# Side-chain replacements in a minibinder against a BlaI family transcriptional regulator

The target is a bacterial BlaI family transcriptional regulator.

Target sequence: MAKSKLLPLAEGQLEIMEIVWKGGEVTVGEVWKALSARRRVARNTVQTTLQRLKEQGWLHSRTDSHAHRYRAAVPREATVRNMLRRLVDVVFSGSTEGLLAALLDRRTVSPEEAARIRTLIDRAERKRP

Starting minibinder: SEKEEYKELFEALFKIYKLFKQEYEELKKNSPDKDSEEIKELEKFLKRMKKMLNQLKSLFKNQ

Modelled complex:
Amino acid sequence: MAKSKLLPLAEGQLEIMEIVWKGGEVTVGEVWKALSARRRVARNTVQTTLQRLKEQGWLHSRTDSHAHRYRAAVPREATVRNMLRRLVDVVFSGSTEGLLAALLDRRTVSPEEAARIRTLIDRAERKRP
Amino acid sequence: SEKEEYKELFEALFKIYKLFKQEYEELKKNSPDKDSEEIKELEKFLKRMKKMLNQLKSLFKNQ
């Protein structure tokens, strides 16, 4: 159905998304002001990052008479779910799944610890859509 | 609740990360070839997993 999945957020992009989720609908200046309260960042860097997030499907934008405004296209809760699913996929992908199995075979784990690990894995797989 | 379930899953994945990290440290300590492809692949996996876990941690912390 979908051609590609939403690209993962880089660390700086996640920080900006947190500001957008908190503010609802924000301008470049509002994001820049929020970031500048903590560290030096160029306004054009913020503008470029917001545009990239829009192109990647993380933001919607509109323009009114005063400014270009951004709001989240992907809710925060969905982002948590997507990141958890991606992490589960990484852990259970072909090469990493084999690595997990090899580690469990090489380690001496008690039957109780093995059962606990199996339960955690089963719960993680049940959360996959 | 869905939020509580996601937090529980995050904590479970973090425990799995710790097990992998412990095994990596044991393999690196005991391996005659500390630069083996197996050790390098495990290191890459752990770095990727830790990065993703850190992002998730920030999302739960700011909730």

All structures and binding effects described here are computed predictions, not laboratory measurements.

## p.Leu13Met + p.Leu19Ile + p.Met52Tyr

With p.Leu13Met + p.Leu19Ile + p.Met52Tyr, the binder is predicted to be far looser than the starting design, which remains the best design so far. Originally, binder Leu13 rests against target Leu87 and Val88, binder Met52 lies on target Arg86, Leu87 and Val90, and binder Leu19 has no stable partner. The candidate cannot be placed reliably. A rigid tyrosine ring may crowd this patch, but the three effects cannot be separated.

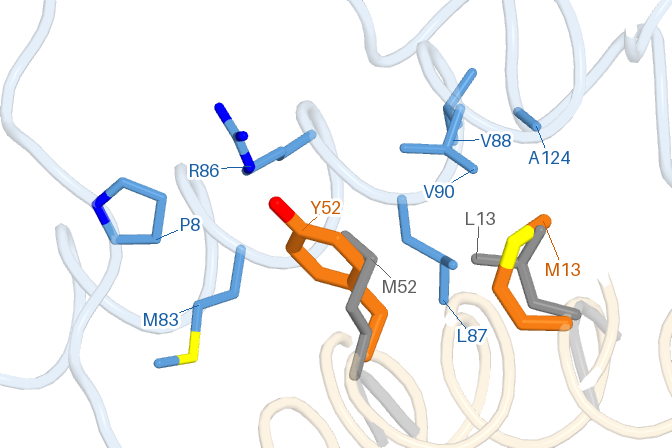
p.Met52Tyr and p.Leu13Met overlaid on the earlier pose near target Arg86, Leu87, Val88 and Val90, with old side chains gray, new ones orange and target residues blue. Each close-up shows one of several predicted models, with close polar atoms joined by dashes; the text counts only contacts that most of the models share.

## p.Glu8Asp

Under p.Glu8Asp, predicted affinity is essentially retained, and the replacement is not adopted. Binder Glu8, in the first helix, forms a salt bridge with target Arg123, whereas the shorter aspartate only grazes target Arg116 and Leu120. That bridge seems dispensable here, perhaps offset by new packing between binder Ile16 and target Leu100.

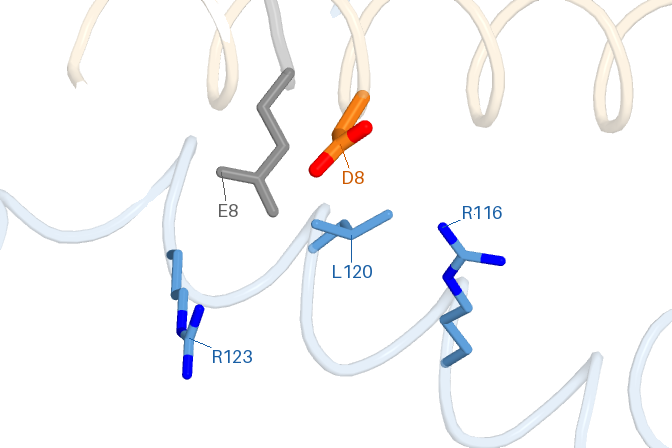
p.Glu8Asp beside target Arg116, Leu120 and Arg123.

## p.Phe20Met

Once p.Phe20Met is introduced, the modelled interaction persists at about the same strength, and phenylalanine stays. The ring covers target Leu99, Leu100 and Leu103; methionine keeps Leu99 and Leu103, while binder Lys15 gains a salt bridge with target Glu113. A flexible hydrophobic side chain apparently suffices on this leucine surface.

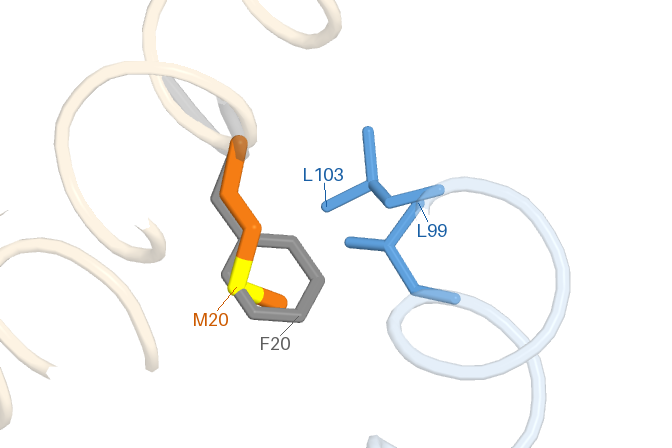
p.Phe20Met against target Leu99 and Leu103, with the old binder overlaid on the new pose.

## p.Met49Gln

The replacement p.Met49Gln appears detrimental to predicted binding and is discarded. Binder Met49, in the second helix, contacts target Val91, but with glutamine no dependable pose emerges. The two side chains are similar in length, so the likely cost is a polar amide facing a surface that offers it no hydrogen bonds.

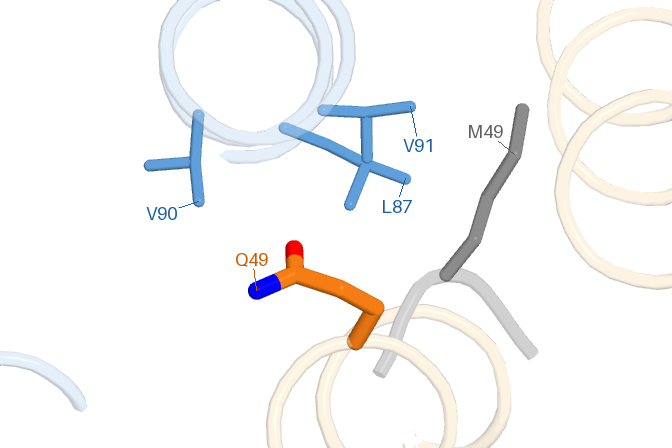
p.Met49Gln near target Leu87, Val90 and Val91.

## p.Gln55Ala + p.Gln63Arg

The model suggests that p.Gln55Ala + p.Gln63Arg leaves affinity far lower than before, so neither is kept. Binder Gln55 hydrogen-bonds to the backbone of target Leu9 and lies against target Leu14 and Met83, while the binder's terminal Gln63 merely brushes target Arg76. The candidate's placement is uncertain. Alanine cannot supply that hydrogen bond, and an arginine near Arg76 could add repulsion.

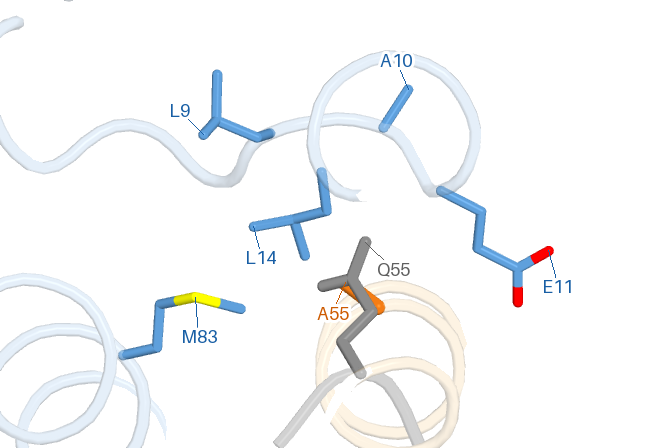
p.Gln55Ala near target Leu9, Leu14 and Met83.

## p.Leu9Glu

With p.Leu9Glu, the binder is likely far tighter, and this candidate becomes the best design so far. Binder Leu9 touches target Leu84; glutamate instead lies against target Leu120 and forms a salt bridge with target Arg123. Binder Glu5 also switches from target Lys127 to Arg123. Glutamate probably suits this boundary between nonpolar and basic surfaces because its methylene groups can pack while its carboxylate pairs with a positive charge.

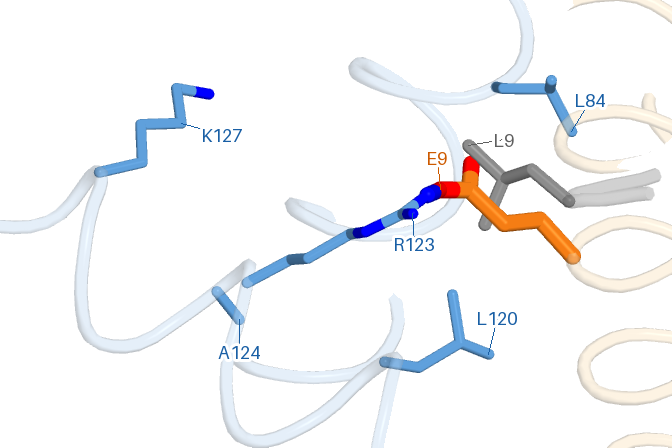
p.Leu9Glu among target Leu84, Leu120, Arg123 and Lys127.

## p.Phe45Thr + p.Ser58Arg

Under p.Phe45Thr + p.Ser58Arg, predicted affinity improves, and both replacements are carried forward. Threonine gives up most of the packing that binder Phe45 makes on target Val90, Val91 and Thr96. Where binder Ser58 scarcely reaches the target, arginine bridges to target Glu11 and Glu18 and rests on target Leu14. Charge complementarity is a plausible source of the gain, although neither replacement is tested alone.

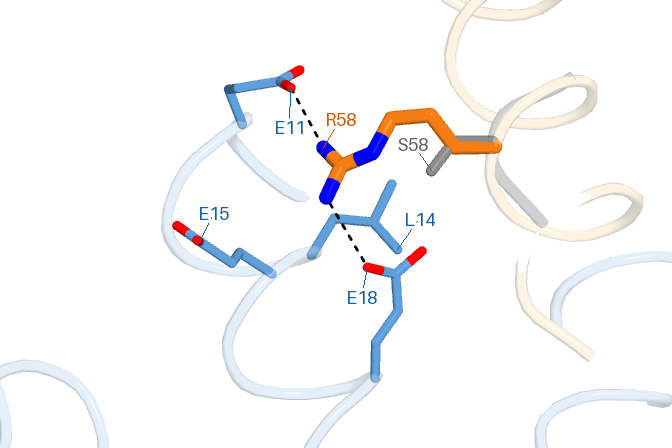
p.Ser58Arg facing target Glu11, Leu14, Glu15 and Glu18.

## p.Glu9Asp + p.Phe20Trp

Once p.Glu9Asp + p.Phe20Trp is introduced, the modelled interaction weakens, and the pair is dropped. Binder Asp9 keeps the bridge to target Arg123 but loses target Leu84, which Glu9 reaches in the best design so far. Binder Trp20 adds target Val91 to the phenylalanine's contacts. The shorter acid or the bulkier ring may disturb the first helix, since binder Ala12 also leaves target Ile117.

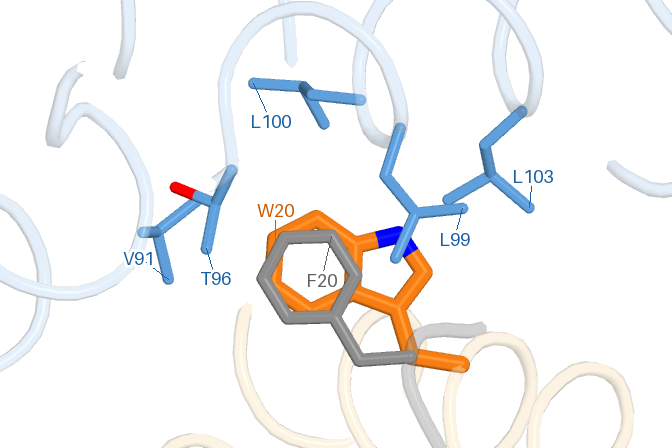
p.Phe20Trp against target Val91, Thr96, Leu99, Leu100 and Leu103.

## p.Glu11Val

The replacement p.Glu11Val appears inconsequential for predicted binding and is not retained. Either side chain at binder position 11 leans on target Arg116 without a salt bridge, suggesting that the charge contributes little here.

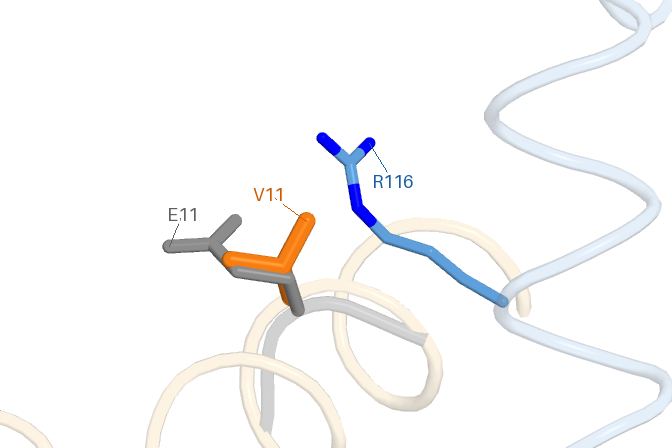
p.Glu11Val beside target Arg116.

## p.Gln22Tyr + p.Gln63Tyr

The model suggests that p.Gln22Tyr + p.Gln63Tyr leaves affinity roughly where it was, and the best design so far stands. Binder position 22 loses its hydrogen bond to target Arg107, while Tyr63 turns a glancing contact into packing on target Arg76, Glu77 and Val80. Binder Arg58 also loses its bridge to target Glu18, so gains and losses may cancel.

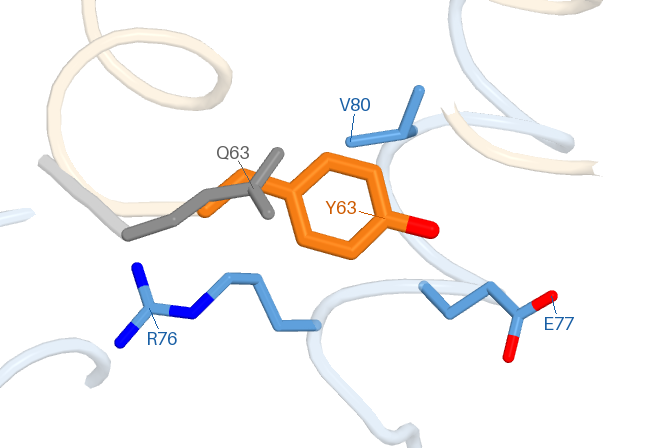
p.Gln63Tyr beside target Arg76, Glu77 and Val80.

## p.Tyr6Asn + p.Ile16Val + p.Met52Ile

With p.Tyr6Asn + p.Ile16Val + p.Met52Ile, the binder is likely tighter, and the candidate becomes the best design so far. Binder Asn6 keeps the tyrosine's contacts with target Val80 and Leu84 but trades target Arg81 for a hydrogen bond to target Glu77. Binder Val16 holds target Val91 and Leu100 while releasing Ile117. Binder Ile52 adds target Met83 to Arg86 and Leu87. More compact side chains may let the helices seat better, though the credit cannot be divided.

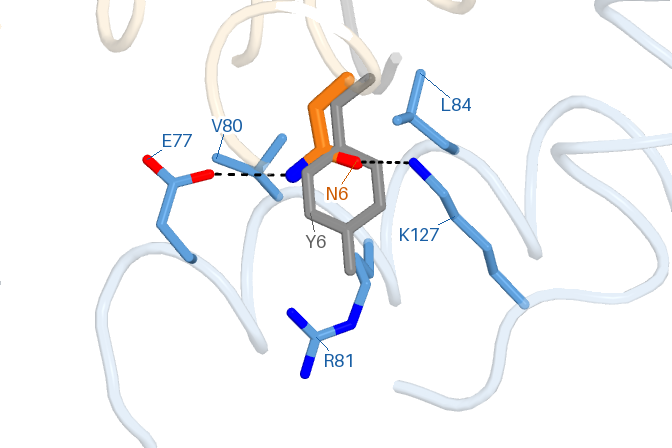
p.Tyr6Asn near target Glu77, Val80, Arg81 and Leu84.

## p.Leu13Met + p.Gln55Glu

Under p.Leu13Met + p.Gln55Glu, predicted affinity diminishes, and both are set aside. Binder Met13 keeps target Leu87 and Val88 but loses Ile121. Binder Glu55 retains only target Met83, giving up Leu14 and the hydrogen bond to the Leu9 backbone. Unlike an amide, a carboxylate cannot donate a hydrogen bond, which may explain part of the decline.

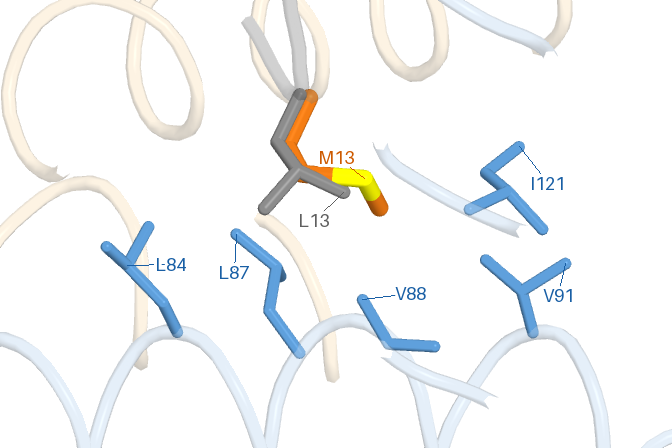
p.Leu13Met among target Leu87, Val88 and Ile121.

## p.Glu5Lys + p.Ile52Leu + p.Gln55His

Once p.Glu5Lys + p.Ile52Leu + p.Gln55His is introduced, the modelled interaction weakens, and none is adopted. Binder Glu5 engages target Arg123 and Lys127, whereas lysine finds no lasting partner, plausibly through repulsion. Binder Glu8 loses its salt bridges too. Binder Leu52 preserves the isoleucine's contacts, and binder His55 hydrogen-bonds to target Glu11 in place of the target's Leu9 backbone.

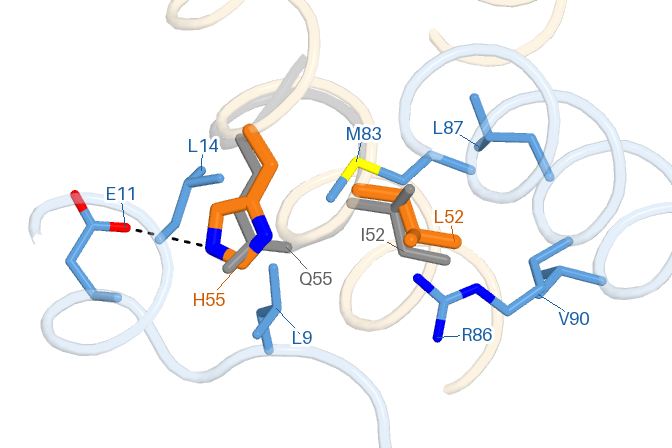
p.Gln55His and p.Ile52Leu near target Leu9, Glu11, Met83 and Leu87.

## p.Glu5Ile + p.Glu9Ser + p.Leu13Met

The combination p.Glu5Ile + p.Glu9Ser + p.Leu13Met appears detrimental to predicted binding and is not kept. Binder Ile5 hardly reaches target Arg123, and binder Ser9 offers it a hydrogen bond where glutamate bridges to both Arg123 and Lys127. Binder Met13 exchanges target Ile121 for Leu120. Removing acids opposite a basic surface is a reasonable explanation, with the methionine's share unresolved.

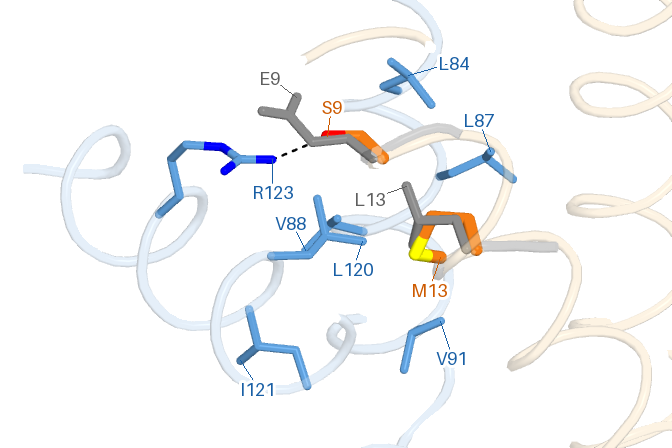
p.Glu9Ser and p.Leu13Met near target Leu84, Leu87, Leu120 and Arg123.

## p.Arg48Gln + p.Met49Trp

The model suggests that p.Arg48Gln + p.Met49Trp leaves affinity far lower than before, so the pair is discarded. Binder position 48 still touches target Val90, and position 49 still touches target Leu87, Val90 and Val91, so local contacts do not explain the drop. Binder Glu5 loses target Arg123 and Lys127, hinting that the large indole may shift the whole binder.

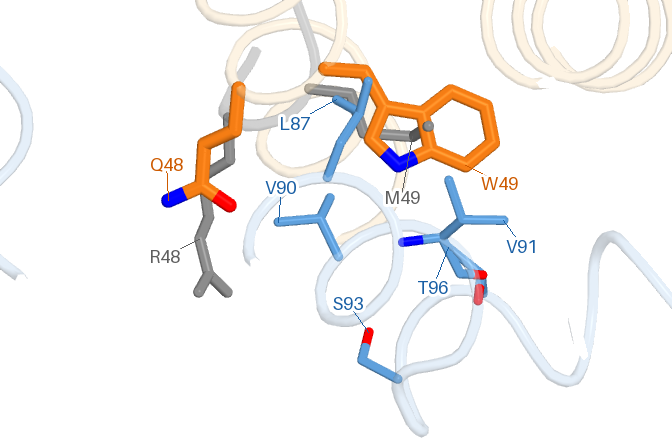
p.Met49Trp and p.Arg48Gln against target Leu87, Val90 and Val91.

## p.Lys3Asn + p.Glu23Asp + p.Asn62Leu

With p.Lys3Asn + p.Glu23Asp + p.Asn62Leu, the binder is likely looser than the best design so far, which is unchanged. Binder Asp23 keeps the contact with target Leu103 and the bridge to target Arg106. However, binder position 3 lets go of target Glu77, and binder Leu62 merely touches target Glu18, to which asparagine hydrogen-bonds. Binder Asn6 also loses its bond to Glu77, so weaker polar pairing may be responsible.

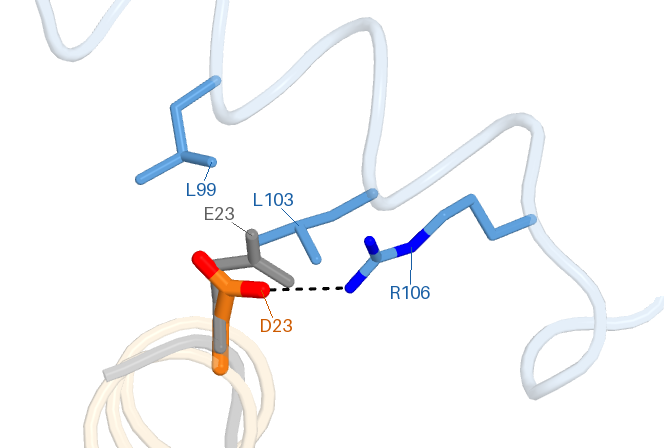
p.Glu23Asp beside target Leu99, Leu103 and Arg106.

## p.Ala12Arg + p.Leu53Tyr

Under p.Ala12Arg + p.Leu53Tyr, predicted affinity falls sharply, and neither is carried forward. Binder Ala12 sits against target Leu120, and binder Leu53 against target Leu87; neither larger successor holds a stable contact. Crowding is a likely cause, and the arginine also brings positive charge toward an already basic region.

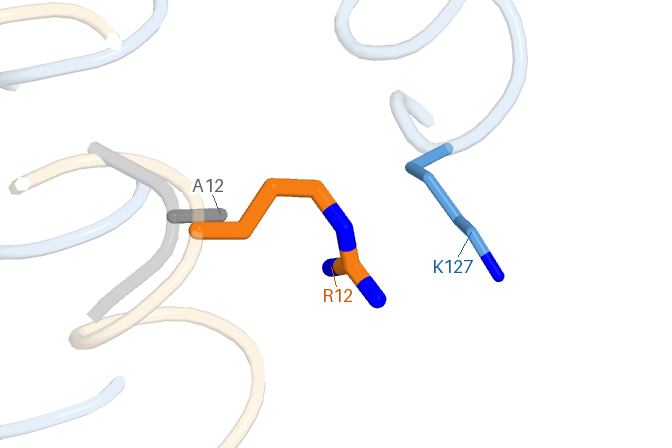
p.Ala12Arg with target Lys127, the old binder overlaid on the new pose.

## p.Lys3Arg

Once p.Lys3Arg is introduced, the modelled interaction persists largely unaltered, and lysine stays. Binder Lys3 rests on target Glu77, which arginine only skims, suggesting that close packing matters little at this edge.

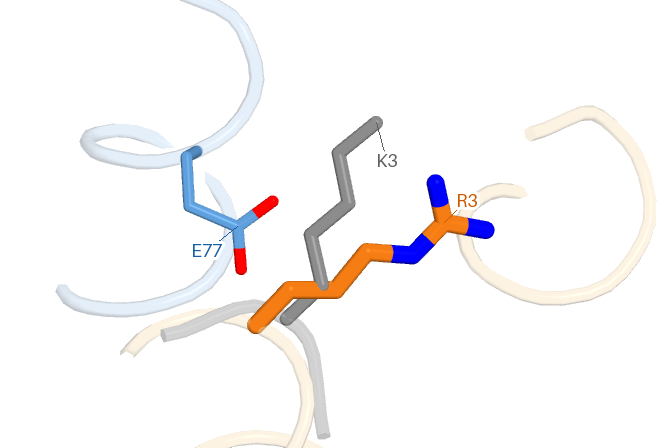
p.Lys3Arg beside target Glu77.

## The resulting design

The best design overall carries p.Tyr6Asn + p.Leu9Glu + p.Ile16Val + p.Phe45Thr + p.Met52Ile + p.Ser58Arg. It is predicted to bind far better than the start, with a confidently modelled interface.

Final sequence: SEKEENKEEFEALFKVYKLFKQEYEELKKNSPDKDSEEIKELEKTLKRMKKILNQLKRLFKNQ

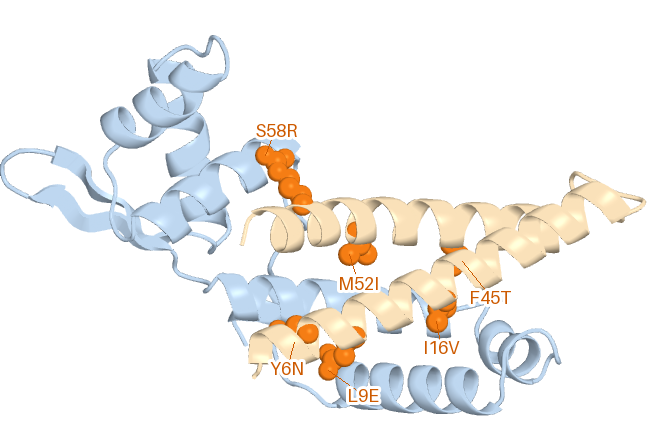
The final complex, with the target pale blue, the binder pale orange and side chains that differ from the start as orange spheres.

## What the target wants from a binder

The predictions favor a hydrophobic center of moderately sized side chains. Binder Leu13, Val16, Met49, Ile52, Leu53 and Leu56 cover the target surface from Met83 to Val91, and Phe20, for which methionine can substitute, covers target Leu99 and Leu103. Binder Ala12 fits closely against target Leu120.

Around this center, the predictions favor matched charges and hydrogen bonds. Glutamate at binder position 9, facing target Arg123 and Lys127, has the clearest individual support, and Glu5 engages the same residues. Binder Arg58 meets target Glu11 and Glu18, Gln55 bonds to the target's Leu9 backbone, and Asn6 and Asn62 pair with target Glu77 and Glu18, respectively.

The predictions disfavor glutamine at binder position 49. On the weaker evidence of combined replacements, they also disfavor bulky residues at binder positions 12, 49, 52 and 53, methionine at 13, loss of the glutamates at 5 and 9, and replacement of Gln55.